The target is a GNAT family N-acetyltransferase from Microbacterium.

Target sequence: MTIALSRPSIDLFDSWAAAVAEFEGGHIDGGGIEKGFVPDRAAGEAIVEKAALYATPGAELPEGHVPCDYYWITEGDHVVGFLSFRRELNDHLRRFGGHIGYSVIPTRRREGIVREALRLMLRAAKADGYDRVMLTCDDDNIGSICTIEGAGGELEDVIDAPEAGQPLVRRYWIDVSGTRLAGS

Starting binder: MSKEKAKRLFRELILDNPENRKEFGENLEDYADDLGLTEDEMLEAIKEEMEEQGKDIEDYLEEFGEIKEKLQ

Structure prediction before any mutation:
Amino acid sequence: MTIALSRPSIDLFDSWAAAVAEFEGGHIDGGGIEKGFVPDRAAGEAIVEKAALYATPGAELPEGHVPCDYYWITEGDHVVGFLSFRRELNDHLRRFGGHIGYSVIPTRRREGIVREALRLMLRAAKADGYDRVMLTCDDDNIGSICTIEGAGGELEDVIDAPEAGQPLVRRYWIDVSGTRLAGS
Amino acid sequence: MSKEKAKRLFRELILDNPENRKEFGENLEDYADDLGLTEDEMLEAIKEEMEEQGKDIEDYLEEFGEIKEKLQ
């Protein structure tokens, strides 16, 4: 099994739509889509266009939005998850979102897919000149806590979520400037 | 290094939170993999942390669900 971070492409529409449908309208971190999203063809084309725009150096983005690399986590021709890398941290991202958001389709969780996708993203971030990257997760999400800390995450703090009734938010930094991820 | 993180996370998330113990034990291999440990390394870390807390994992096997089977 070979996991890759692939740029969104309409060639993978059927697999992408099936992956989105597995979340049954729930939240998809890293997908660039909102709760209740319906993955029809027009929506797939819009996501591919959005991903291309946000990845373009110097692109004019909506107010408050940041440059972002949207990836589909792929195993061969199959979309198995989503990962986004926000290249800058605006105020909201610095508090609650971090640089990296990710999700894996429910039927493929706990197969090490997130761990491998995160490893690939951290290598790319180092190559792009980052010294450290920020990730967040819910305080009750043991799987994400283990994944982030296993990747070298160091806890900054635990804060209130932006909306009442949500779990507390853990904020982590991963140092990518060290030799651990040097690639050789 | 990962062992010390595993021990701290086990104490904070599992030992100090009894409601999480059953699910943790049922998915031990997955949590170990998330931390970059083998299941055996994770079990060792758990035993060490419990001993440091004055506890014997053998006395808690039913609370951890299927962890007893993984110790066999």

Every structure and binding effect described here is inferred by computation, not observed in an experiment.

We begin with two swaps in the binder, N17→R and D34→Q. N17, in a loop, has no lasting contact, while D34, in helix 2, rests against the target's C146. The pair is predicted to boost binding greatly and becomes the parent sequence, the design we build on. R17 forms a salt bridge and a backbone hydrogen bond with the target's D139, despite the like charge of R170 nearby. Q34 touches the target's G143 and C146, and binder Y31 now reaches C146 too, though binder K5 loses its hydrogen bond to G153. The new charge pair and the neutral side chain against the target helix could both contribute.

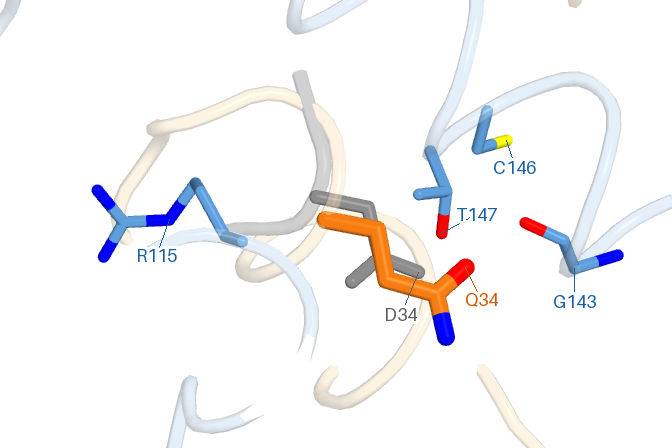
D34→Q beside target R115, G143, C146 and T147, with the old side chain in gray, the new one in orange and target residues in blue. Each close-up shows one of several predicted models, with close polar atoms joined by dashes; some don't hold up in repeat predictions, and the text doesn't count them.

Next come Q34→F and L35→K. Both original residues lie against the target's C146, and Q34 also covers G143. This variant is predicted to bind far worse, and no reliable bound arrangement emerges. A rigid ring may crowd the helix surface, or lysine may bring charge to a spot suited to leucine.

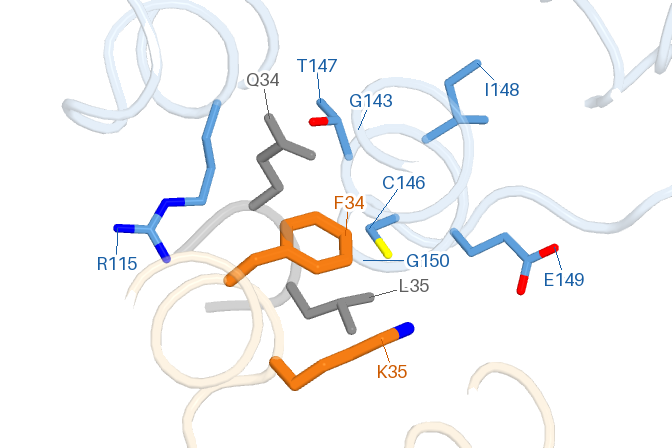
Q34→F and L35→K near target G143, C146, T147 and their neighbors.

Now take L13→R with Q34→I. L13, in helix 1, touches the target's I145, and Q34 sits over G143 and C146. The combination is predicted to be severely damaging, leaving the binder's placement uncertain. Arginine probably makes a poor partner for I145, and branched isoleucine may fit less easily than flexible glutamine.

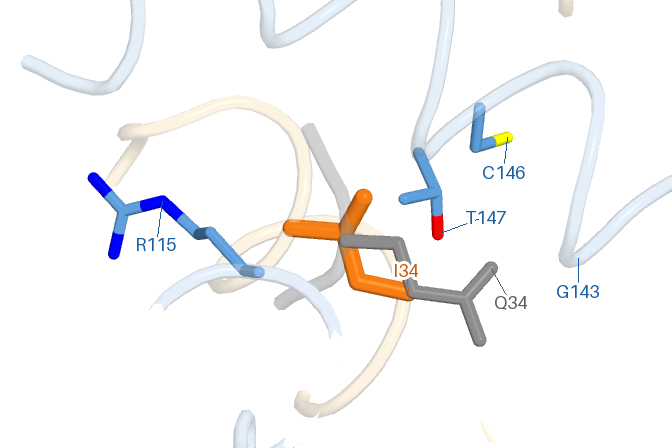
Q34→I with target R115, G143, C146 and T147.

In helix 1, K5→Q and R8→L change two partners of the target's E149. K5 leans on it and hydrogen-bonds to its backbone, while R8 makes a salt bridge to it. Predicted binding is much worse. Q5 still hydrogen-bonds to E149, and binder Q34 gains a bond to the target's T147, but L8 holds on to nothing. The lost salt bridge is a plausible cause, since neither new residue can offset the glutamate's charge.

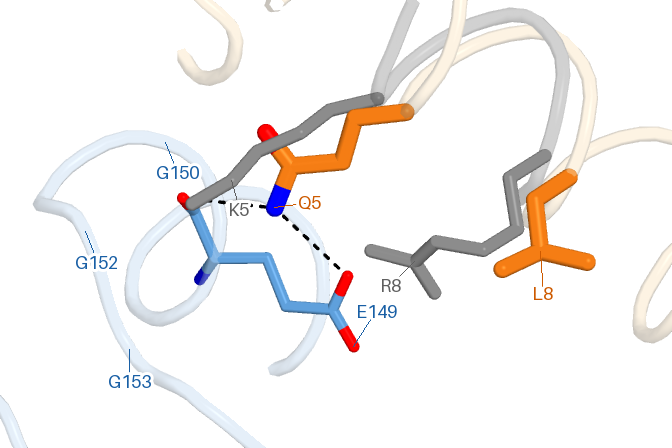
K5→Q and R8→L beside target E149, G150, G152 and G153.

Staying in helix 1, we try K5→L and L9→H. K5 contacts the target's E149, and L9 nestles against I145 and E149. These swaps are predicted to diminish binding sharply, and the complex cannot be modelled with confidence. A polar histidine ring may be a poor substitute for leucine beside I145, though the swap at position 5 could share the blame.

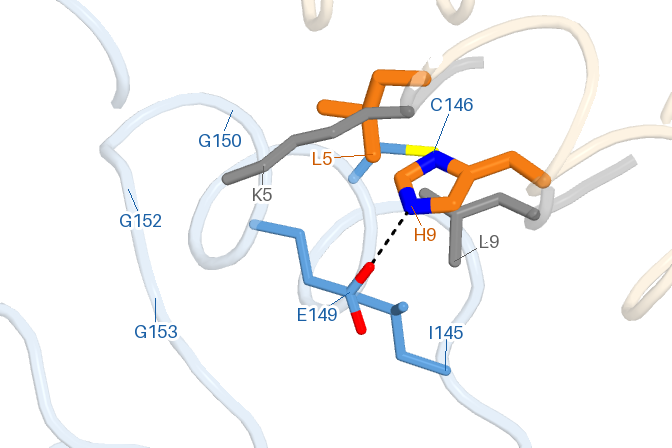
L9→H and K5→L with target I145, C146, E149 and nearby glycines.

The next round pairs E23→M with E29→Y in helix 2. In the parent sequence, E23 only grazes the target's I142, and E29 has no stable partner. The pair is predicted to be tolerated, with essentially no change, and is not adopted. M23 settles against I142 and Y29 brushes the target's R110, but these contacts apparently add little.

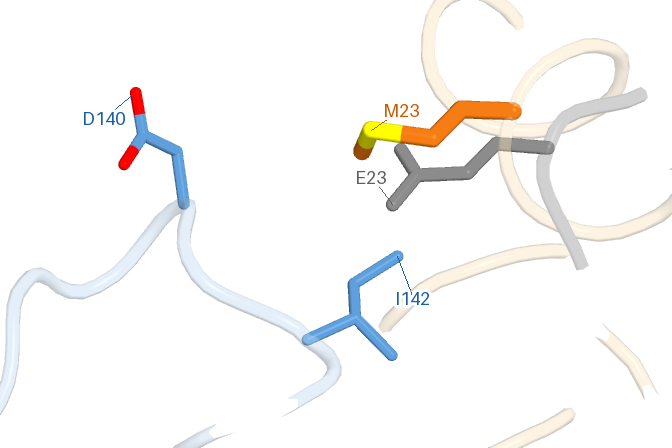
E23→M near target D140 and I142.

What about L13→F and E29→R? L13 meets the target's I145, while E29 makes no persistent contact. Here the binder is predicted to bind far worse and finds no dependable position. Phenylalanine keeps the hydrophobic character, so its shape may be the trouble. Arginine at 29 might also be repelled by the target's R110.

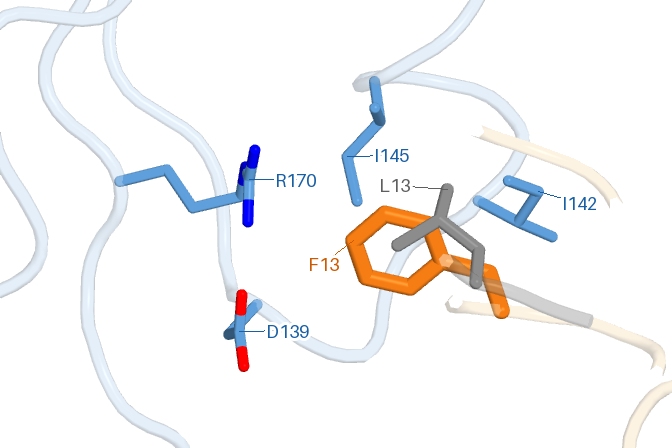
L13→F among target D139, I142, I145 and R170.

We turn to N20→R and Y31→G. Both helix 2 residues touch the target's I142, and Y31 also spreads across G143 and C146. The predicted loss of binding is large, with no trustworthy model of the complex. Glycine removes a broad packing surface and tends to loosen helices, which could account for this, although arginine beside I142 may also hurt.

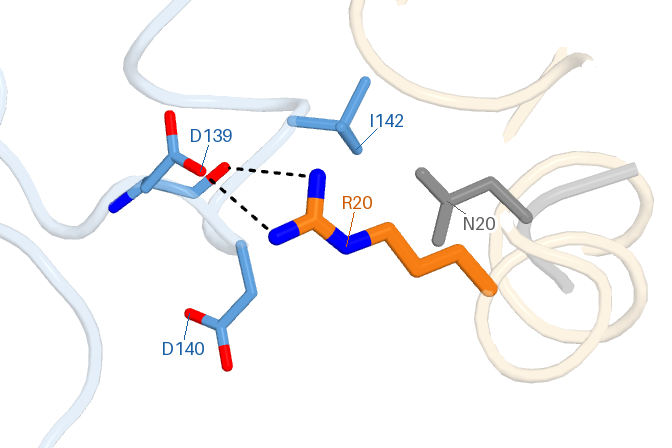
N20→R with target D139, D140 and I142.

With R17→M and D30→I, we replace the salt bridge partner of the target's D139 and a residue lying against its R110. The variant is predicted to bind much worse. I30 still touches R110, and binder K5 regains its backbone bond to G153, but M17 makes no lasting contact. Losing the hold on D139 probably matters, as may removing a negative charge beside R110.

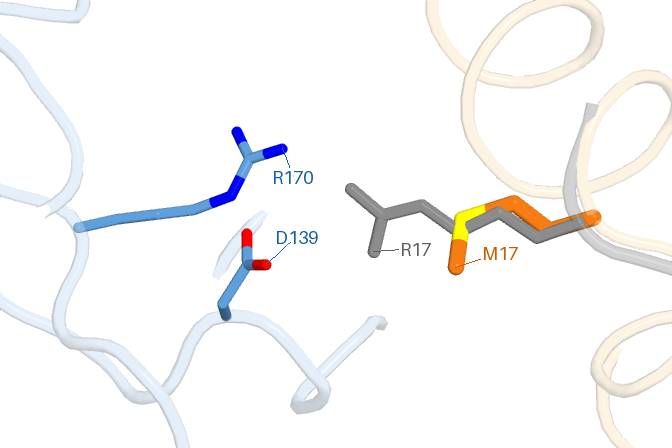
R17→M near target D139 and R170.

Now R8→E and R17→L alter the arginines that pair with the target's E149 and D139, respectively. Together they are predicted to be heavily damaging, and the binding geometry is unresolved. Glutamate would face a like charge, and leucine can offer D139 neither a charge nor a side-chain hydrogen bond.

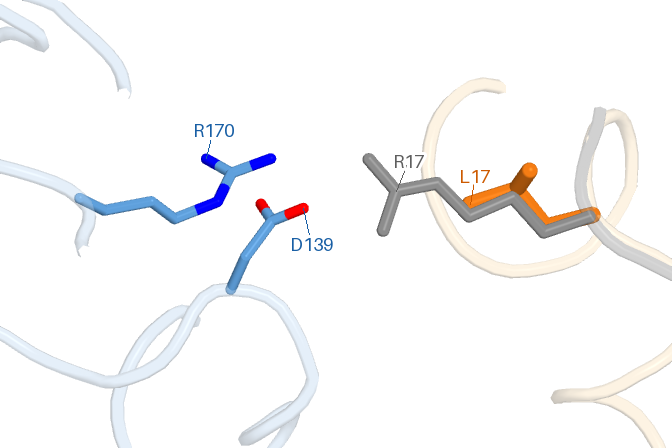
R17→L beside target D139 and R170.

Another round brings N20→F and E29→K. N20 rests on the target's I142, and E29 has no regular contact. This is predicted to diminish binding plainly, though less drastically than the previous round. F20 touches both I142 and the target's D140, while K29 stays unengaged. A nonpolar ring beside an aspartate may be unfavorable, as may extra positive charge toward R110, but the contacts do not settle it.

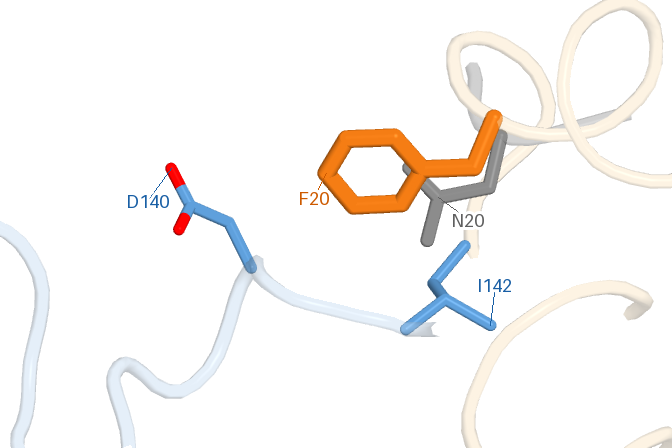
N20→F with target D140 and I142.

Then come K5→I and E69→D. K5 lies against the target's E149 and bonds to its backbone, whereas E69, in helix 5, has no steady contact. The design is predicted to bind better, and it becomes the new parent sequence. I5 keeps the packing on E149 without the hydrogen bond, and D69 remains unengaged. Isoleucine may suit the hydrocarbon part of that glutamate, but the contacts do not clearly explain the gain, and neither swap is tested alone.

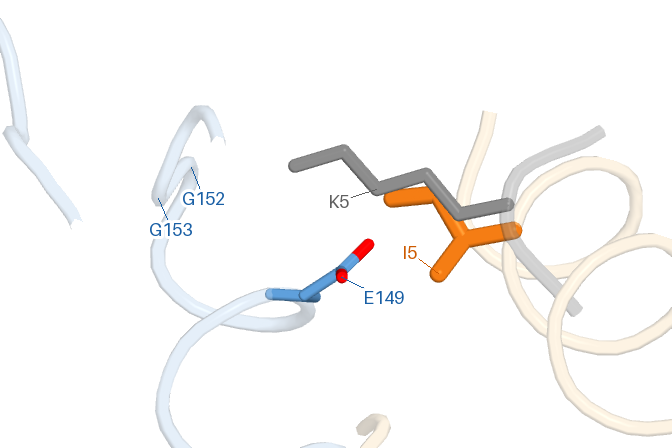
K5→I near target E149, G152 and G153.

D16→N in helix 1 and D40→E in helix 3 change residues that do not consistently touch the target. Predicted binding is about the same, so the parent sequence stays. Neither replacement picks up a contact, as we might expect for conservative swaps outside the interface.

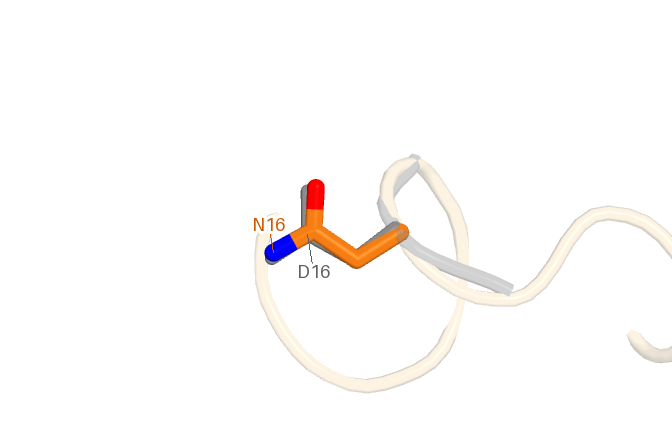
D16→N, with no target residue close enough to draw.

E19→K and L28→F, both in helix 2, also replace residues without a stable target partner. They are predicted to be neutral and are not kept. Neither new side chain engages the target, which probably explains why a charge reversal and a larger ring are tolerated.

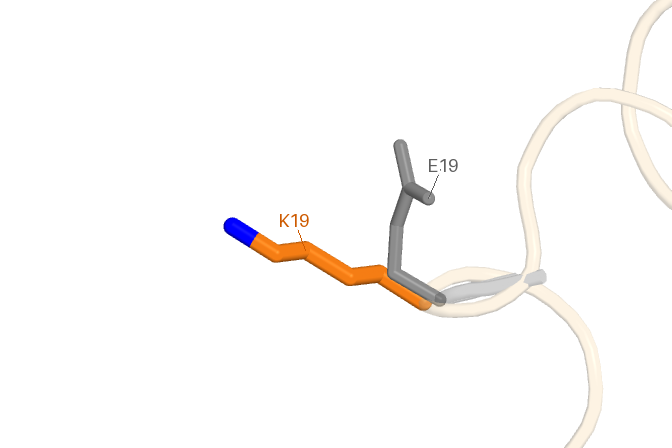
E19→K, with no target residue within drawing range.

Consider L13→S with D33→Q. L13 contacts the target's I145. D33, in helix 2, touches the target's R110, hydrogen-bonds to the backbone of G112, and holds R115 through a salt bridge and a backbone hydrogen bond. The swaps are predicted to diminish binding greatly, leaving no convincing bound structure. Serine is probably too small and polar to cover I145, and glutamine lacks the charge that complements R115.

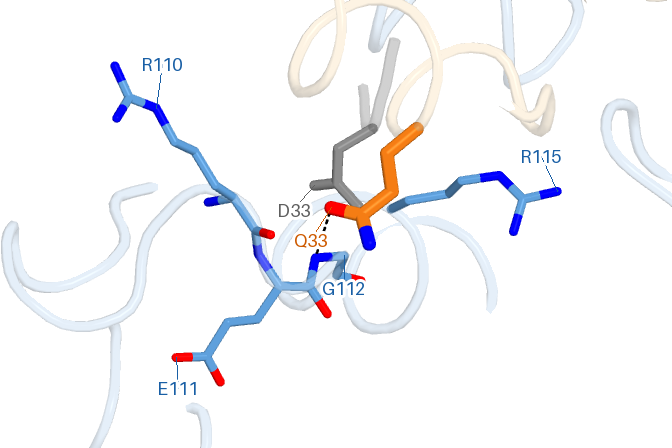
D33→Q with target R110, E111, G112 and R115.

I5→K and Q34→D restore two starting residues. I5 touches the target's E149, and Q34 now spans G143, C146 and T147. The result is predicted to bind far worse. K5 recovers backbone bonds to E149 and G153. D34 forms a salt bridge with the target's R115 but leaves G143, and binder R8 sits near the like-charged R170 of the target. Added polar bonds evidently guarantee nothing, and an aspartate may pay a price for shedding water against this helix.

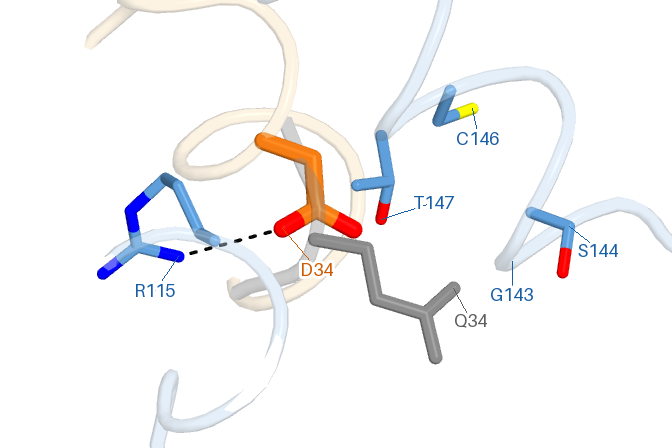
Q34→D beside target R115, G143, S144, C146 and T147.

Now we try L9→K and R17→Y. L9 fits against the target's I145, C146 and E149, while R17 grips D139. This pair is predicted to be very damaging, and the binder's position is again in doubt. Lysine would put charge on a largely nonpolar patch, and tyrosine cannot reproduce the salt bridge.

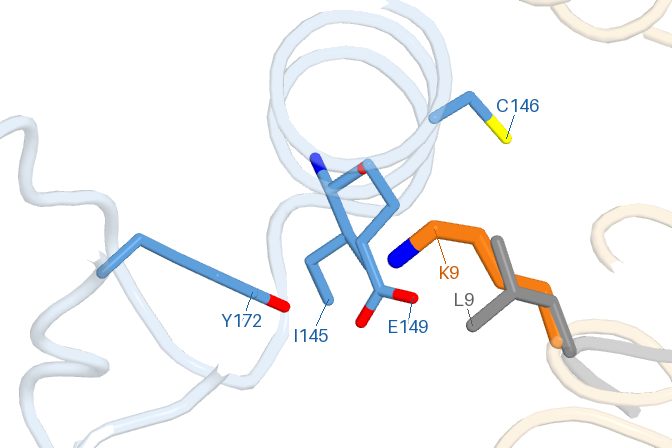
L9→K with target I145, C146, E149 and Y172, with the variant overlaid on the parent's bound position.

The best design is therefore the parent sequence carrying K5→I, N17→R, D34→Q and E69→D. It is predicted to bind far better than the starting binder, with a confidently modelled interface.

Final binder: MSKEIAKRLFRELILDRPENRKEFGENLEDYADQLGLTEDEMLEAIKEEMEEQGKDIEDYLEEFGEIKDKLQ

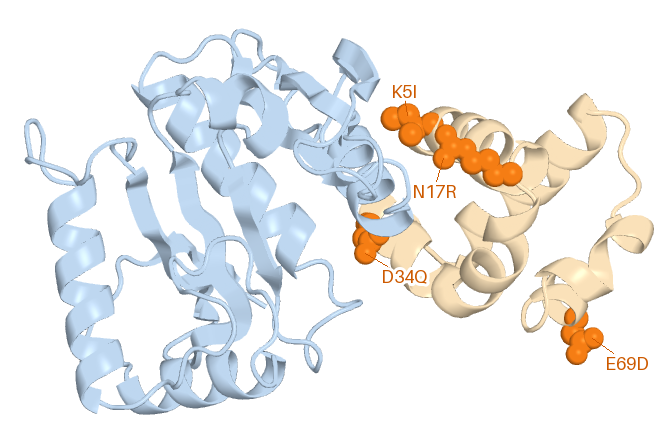
The final complex, with the target in pale blue, the binder in pale orange and side chains that differ from the start as orange spheres.

So what does this target want? The predictions favor close packing along its helix from I142 to E149. Binder L9 and L13 cover I145, N20 and Y31 meet I142, and Y31, Q34 and L35 gather around C146. That suggests leucines at 9, 13 and 35, an aromatic ring at 31, a modest polar side chain at 20 and a neutral, flexible one at 34. Isoleucine at 5 is favored in the company tested.

Around that patch, the predictions favor complementary charges: binder R8 for the target's E149, R17 for D139, and D33 for R115. In the final model, binder E29 and D30 also form salt bridges with the target's R110, although a variant with tyrosine at 29 is tolerated.

They disfavor removing the charges at 8, 17 and 33, putting charged or small polar residues in place of the leucines, stripping away Y31, and placing aspartate, phenylalanine or isoleucine at 34. The swaps tried at 16, 19, 23, 28 and 40 make little predicted difference. Because every round changes two residues, each single-position preference remains an inference.